# Nanobody variants against a FaeA/PapI family regulator

The target is a FaeA/PapI family transcriptional regulator from Enterobacterales.

Target sequence: MEGCNKGKQDNYSVIIDVIKYKFYCGEQWVSTRQIADAANMTIYQARQYLMSLSDAGVVIRAGGGKGGKVRWSLNY

Starting nanobody, numbered sequentially rather than by an antibody scheme: QVQLVETGGGSVQAGDSLTLSCAASERTFSTNPVGWYRQVPGKEREPVAALDADGGRTNYADSVEGRFTISRDNAKNTMYLRMSSLKPEDTAVYYCAAPLYLGRGRYYEYWGQGTQVTVSS

Predicted starting complex, target first:
Amino acid sequence: MEGCNKGKQDNYSVIIDVIKYKFYCGEQWVSTRQIADAANMTIYQARQYLMSLSDAGVVIRAGGGKGGKVRWSLNY
Amino acid sequence: QVQLVETGGGSVQAGDSLTLSCAASERTFSTNPVGWYRQVPGKEREPVAALDADGGRTNYADSVEGRFTISRDNAKNTMYLRMSSLKPEDTAVYYCAAPLYLGRGRYYEYWGQGTQVTVSS
Repeated sequence: MEGCNKGKQDNYSVIIDVIKYKFYCGEQWVSTRQIADAANMTIYQARQYLMSLSDAGVVIRAGGGKGGKVRWSLNY
Repeated sequence: QVQLVETGGGSVQAGDSLTLSCAASERTFSTNPVGWYRQVPGKEREPVAALDADGGRTNYADSVEGRFTISRDNAKNTMYLRMSSLKPEDTAVYYCAAPLYLGRGRYYEYWGQGTQVTVSS
């Protein structure tokens, strides 16, 4: 790459790509852990990016109720 | 460069069946996931069905679950979408897609030109 060794602002696009790609892998809804693992980041990092994307209307948050884990999908 | 060509679209009545085909210019389907999307005018493309690289896992949108079946024939380098019990709400342009994984959560998608499916009530 031309002198760019960091992808911090790319982390949002990586998360979006992970969610899109997981549909091809049989996942309509993707957990925060699945996103973190595929995007090579911590669960804490992934959660922060996903909350920002949710606030911007890019992802849909579901679950997280009693006994359920939070799951994510793209806002088509 | 991969080229994808959809065929099999057309106009049918509600309750009919229709099978779409997607042929690739290269052996794209033998090692990659594949999928179908659709687009209604004025809306974003939405996923319809997907088949993983190993062929063991499928995914369907809730609106088509139980009515549509994705499959592929690696020898013919062709993917199929068999659509049964069609509804007017299934009217859309259908696109086949083949993602190429680039690593680190990133991928590139090859898309076909689309084929129109119209379902009359």

All structures and outcomes here are computed predictions, untested by experiment.

## 1. P99F

The CDR3 mutation P99F gives a much poorer predicted binder than the starting design, which remains the parent. Binder P99 rests against target Y21 and Y24, whereas the variant has no reliably modelled bound position. Phenylalanine can pair well with tyrosines, but its bulk may not fit these surroundings.

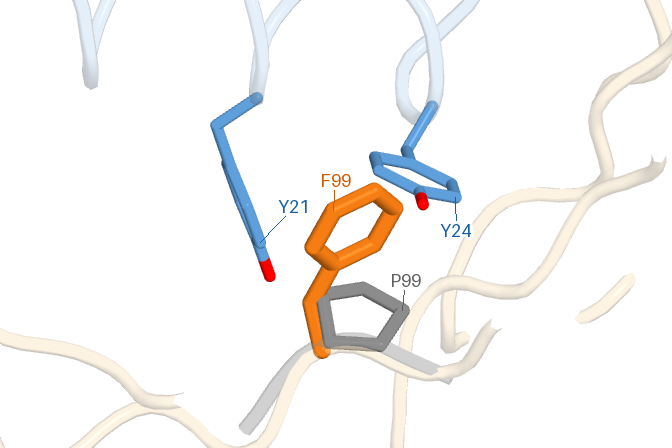
P99F overlaid on the parent's pose, with the old side chain in gray, the new one in orange, and target Y21 and Y24 in blue. Throughout, dashed lines are the polar contacts of just the one model drawn; the description keeps to bonds found in a majority of the models.

## 2. G105S/Y107R

With G105S/Y107R in CDR3, the nanobody is expected to be a far weaker binder. In the parent, G105 grazes target V14, D17, V18 and A38, while binder Y107 lies against target D17, K20 and Y21. The variant cannot be placed with confidence. Serine may crowd a close approach, or arginine may be a poor substitute for a ring beside target K20. The effects cannot be separated, and neither mutation is kept.

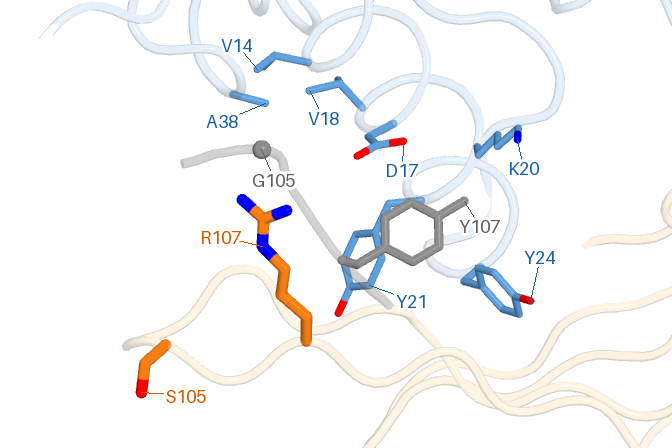
G105S/Y107R overlaid on the parent's pose, with target V14, D17, V18, K20, Y21, Y24 and A38.

## 3. Y101R/Y107F

Y101R/Y107F, also in CDR3, is a better predicted binder and becomes the parent. Both positions keep their partners: binder R101 lies against target Y21, and binder F107 against target D17, K20 and Y21. The neighboring binder R106 gains contact with target D17.

Phenylalanine preserves the ring while shedding a hydroxyl that may be costly to bury, and arginine can lie favorably along a tyrosine ring. Either could contribute to the gain.

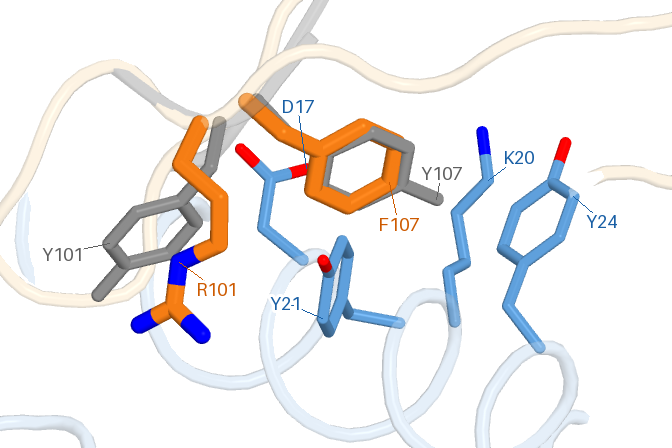
Y101R/Y107F with target D17, K20, Y21 and Y24.

## 4. S30N/P99F

Combining S30N in CDR1 with P99F yields a much poorer predicted binder, so the parent stands. Binder S30 has no persistent contact with the target, while P99 sits against target Y21 and Y24. No dependable complex emerges for the variant. P99F is the likelier cause given variant 1, and S30N does not rescue it.

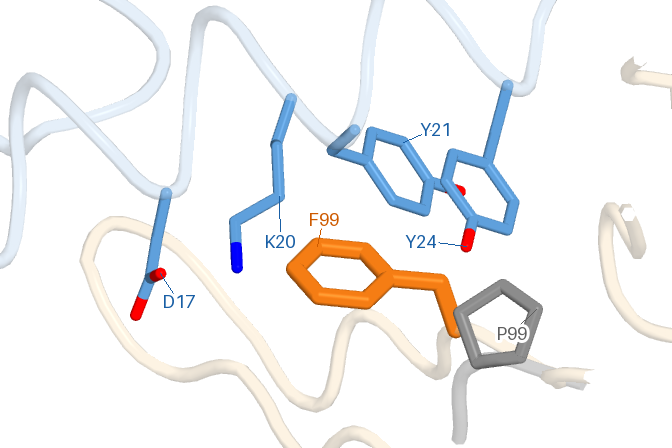
P99F with target D17, K20, Y21 and Y24.

## 5. P33V/A53V/G55S

P33V/A53V/G55S is expected to be a much weaker binder and is set aside. The parent's P33, in CDR1, touches target Y21 and Y24, while its CDR2 residues A53 and G55 make no lasting contact. The variant's placement is uncertain. Binder P33 and P99 share the same target tyrosines, so replacing P33 may upset their joint fit, although the CDR2 mutations could also be responsible.

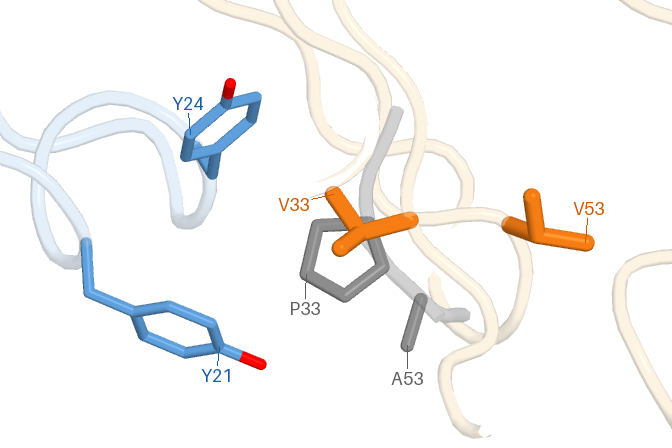
P33V and A53V overlaid on the parent's pose, with target Y21 and Y24.

## 6. P33N/E109R

A far poorer predicted binder results from P33N/E109R, and both mutations are dropped. In the parent, CDR3 residue E109 forms a salt bridge with target K20 and both touches and hydrogen-bonds to target Y24. The variant has no well-defined binding mode. Arginine would put a positive charge near target K20, and asparagine would put a polar amide where binder P33 meets target Y21 and Y24. Either could explain the loss.

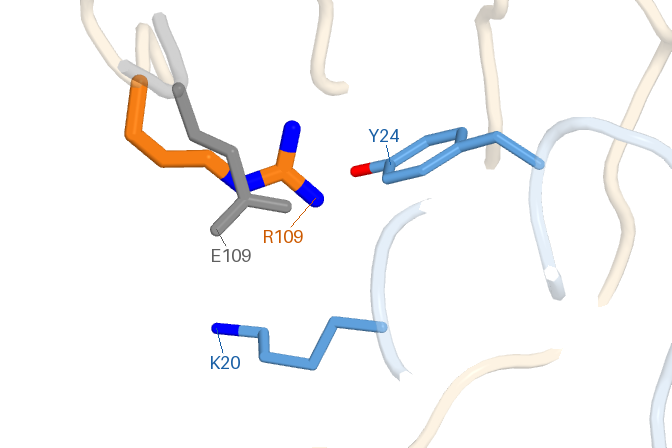
E109R overlaid on the parent's pose, with target K20 and Y24.

## 7. P99F

P99F alone, now on the Y101R/Y107F parent, is again expected to be a much weaker binder and is not kept. The proline's packing against target Y21 and Y24 gives way to an unreliable pose. The CDR3 mutations already adopted are apparently not enough to accommodate the larger ring.

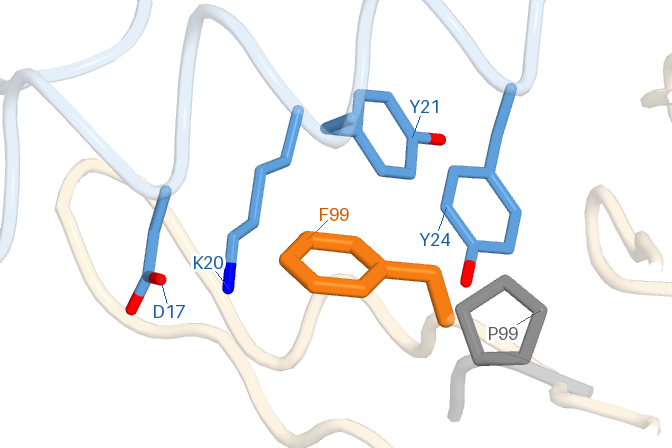
P99F with target D17, K20, Y21 and Y24.

## 8. P33V/G55S/P99F

Together, P33V/G55S/P99F make a better predicted binder, which becomes the parent. Binder F99 lies against target Y21 and Y24, as the proline did. Binder V33 keeps contact with target Y21 but trades Y24 for C25, and S55, like the glycine before it, has no consistent partner.

The nanobody also shifts on the target. Its framework Y37 gains a hydrogen bond to the backbone of target Y24, and its framework P47 exchanges target Y76 for G26. In CDR2, A50 moves from target F23 and Y24 to C25.

Each of these mutations has already appeared in a much poorer predicted binder, so their value depends on context. V33 and F99 plausibly fit together in the shifted arrangement, though a role for S55 cannot be excluded.

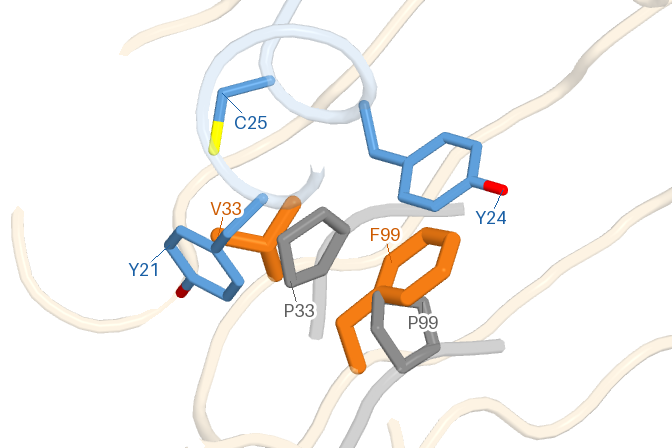
P33V and P99F with target Y21, Y24 and C25.

## 9. F99P

The reversion F99P is expected to be a far weaker binder, so F99 stays. Without the binder's ring against target Y21 and Y24, no convincing complex is predicted. This echoes variant 5, which also pairs V33 and S55 with P99. The preference at position 99 appears coupled to the other loops: proline suits P33 and G55, while phenylalanine suits V33 and S55.

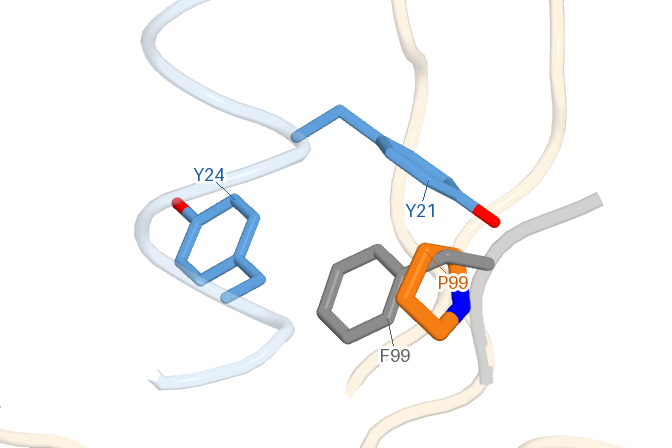
F99P overlaid on the parent's pose, with target Y21 and Y24.

## 10. R101I

R101I in CDR3 produces a much poorer predicted binder, and the parent is unchanged. Binder R101 rests on target Y21, but the isoleucine variant cannot be positioned reliably. Both tyrosine and arginine make this contact, which suggests that it needs a long side chain with a flat end. The shorter, branched isoleucine may fail to reach or may distort the loop.

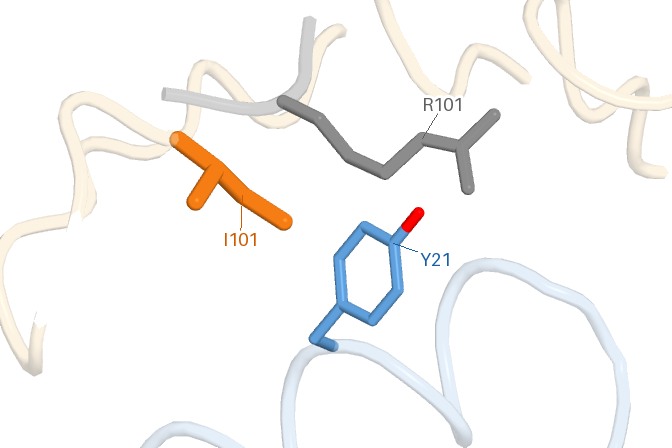
R101I with target Y21.

## 11. F107Y

Restoring tyrosine with F107Y is expected to make a much weaker binder, so F107 is retained. The binder's phenylalanine contacts target D17, K20, Y21 and Y24, whereas tyrosine keeps only D17 and Y21. Binder R104 also loses its contact with target A39.

The added hydroxyl probably keeps the ring from seating fully against the target helix. This variant isolates the benefit of phenylalanine in the current parent and suggests that it also contributes in variant 3.

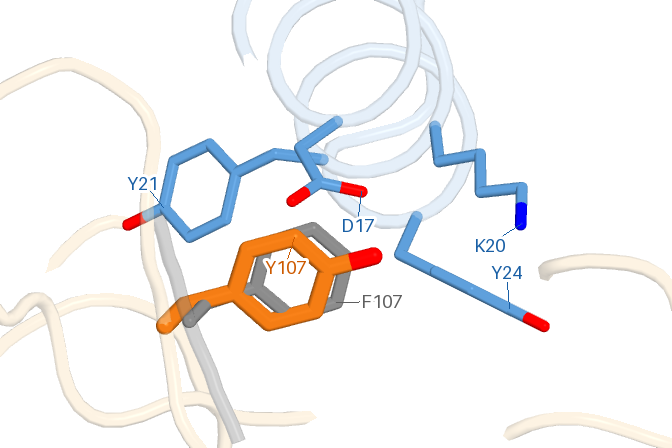
F107Y with target D17, K20, Y21 and Y24.

## 12. E109G

E109G is a far poorer predicted binder and is discarded. It removes the carboxylate that pairs with target K20, and the bound position becomes uncertain. Loss of the salt bridge is a likely reason, consistent with variant 6, although glycine may also make CDR3 too flexible.

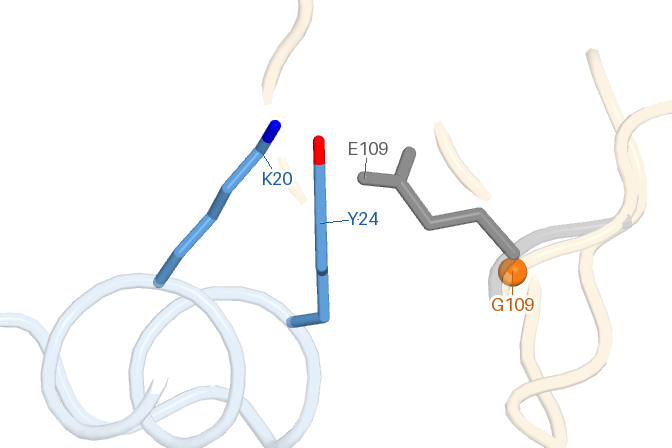
E109G overlaid on the parent's pose, with target K20 and Y24.

## 13. R106E

With the CDR3 charge reversal R106E, the design is expected to be a weaker binder, and R106 stays. The arginine forms a salt bridge with target D17, hydrogen-bonds to the side chain and backbone of target S13, and lies against S13 and V14. Glutamate touches only target Q9, and binder R104 loses contact with target A39. Repulsion from target D17 may turn the shorter, acidic side chain away from this patch.

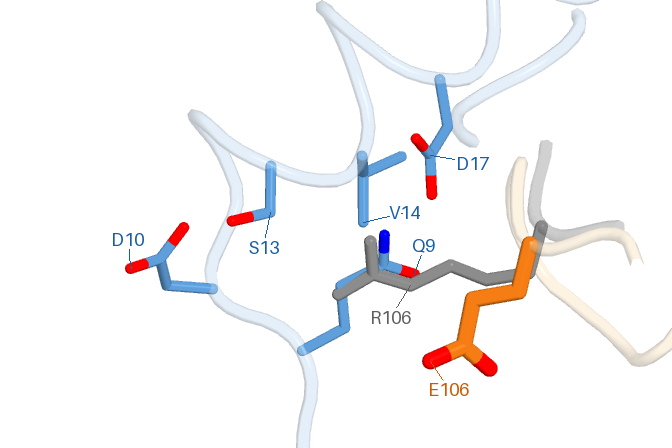
R106E with target Q9, D10, S13, V14 and D17.

## 14. A53V

A53V in CDR2 gives a better predicted binder and is carried forward. Neither alanine nor valine holds a contact with the target here, and binder V33 loses its contact with target Y21. The contacts do not explain the gain. The mutation is also part of variant 5, showing that a poor combination can contain a change that helps in another setting.

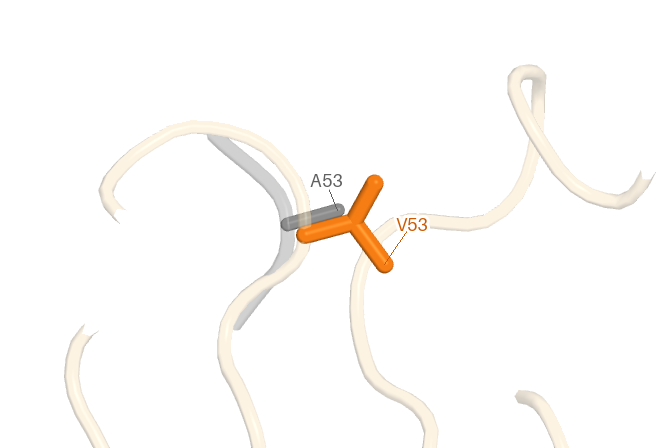
A53V, with no target residue near enough to be drawn.

## 15. Y108R

Y108R in CDR3 is expected to be a stronger binder and becomes the parent. Neither side chain engages the target persistently, and binder R106 loses a salt bridge that it makes with target D10 in the preceding parent. An indirect effect on loop shape or charge is possible, but no new contact accounts for the improvement.

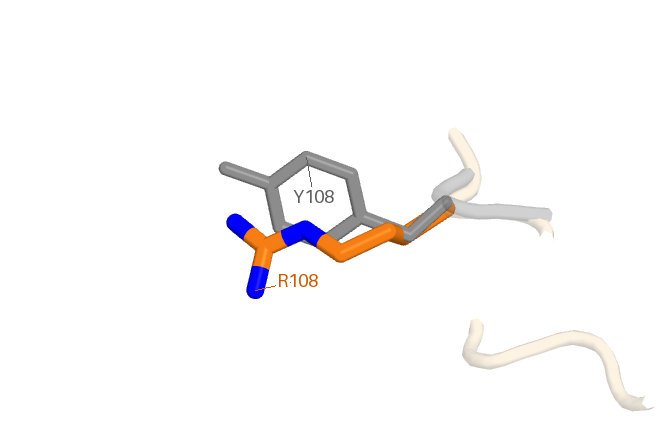
Y108R, with no target residue near enough to be drawn.

## 16. N32D

N32D in CDR1 leaves predicted binding about the same and is not adopted. Asparagine and aspartate both only brush target Y21. They are similar in size, and the added charge seems to matter little at so marginal a contact.

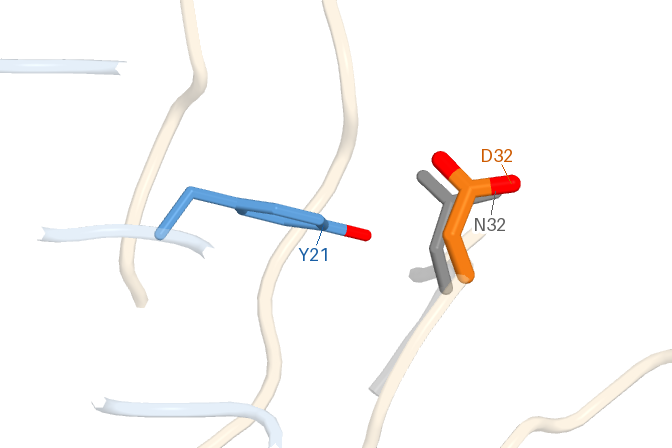
N32D with target Y21.

## Final design

The best predicted binder is variant 15, which carries P33V/A53V/G55S/P99F/Y101R/Y107F/Y108R. It is expected to be a far stronger binder than the starting nanobody, and its interface is modelled with confidence.

Final sequence: QVQLVETGGGSVQAGDSLTLSCAASERTFSTNVVGWYRQVPGKEREPVAALDVDSGRTNYADSVEGRFTISRDNAKNTMYLRMSSLKPEDTAVYYCAAFLRLGRGRFREYWGQGTQVTVSS

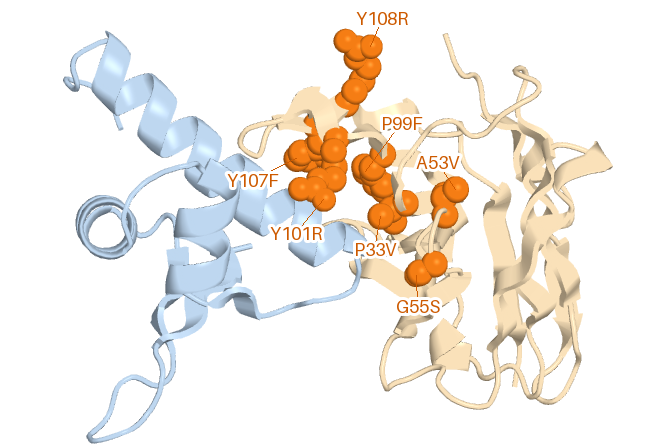
The final complex, with the target in pale blue, the binder in pale orange, and side chains that differ from the start as orange spheres.

## What this target wants from a binder

The predictions favor aromatic packing on target Y21 and Y24, flanked by complementary charges. Binder F99 and F107 contact these tyrosines, supported by the long side chain of binder R101 on Y21 and by framework Y37 and W111 on Y24. A basic residue at binder position 106 suits target D17 and S13, and an acidic one at 109 suits target K20.

At one edge, the binder's small nonpolar V33 and A50 meet target C25. At the other, binder R104 hydrogen-bonds to target N11 and the backbone of A39, and binder G105 makes a backbone hydrogen bond with target A38. None of these is tested alone. Binder V53 and R108 are favored without any clear contact.

The predictions argue against tyrosine at binder position 107, isoleucine at 101, glutamate at 106 and loss of the acid at 109. They favor F99 only in the company of V33 and S55, so these three are best carried together.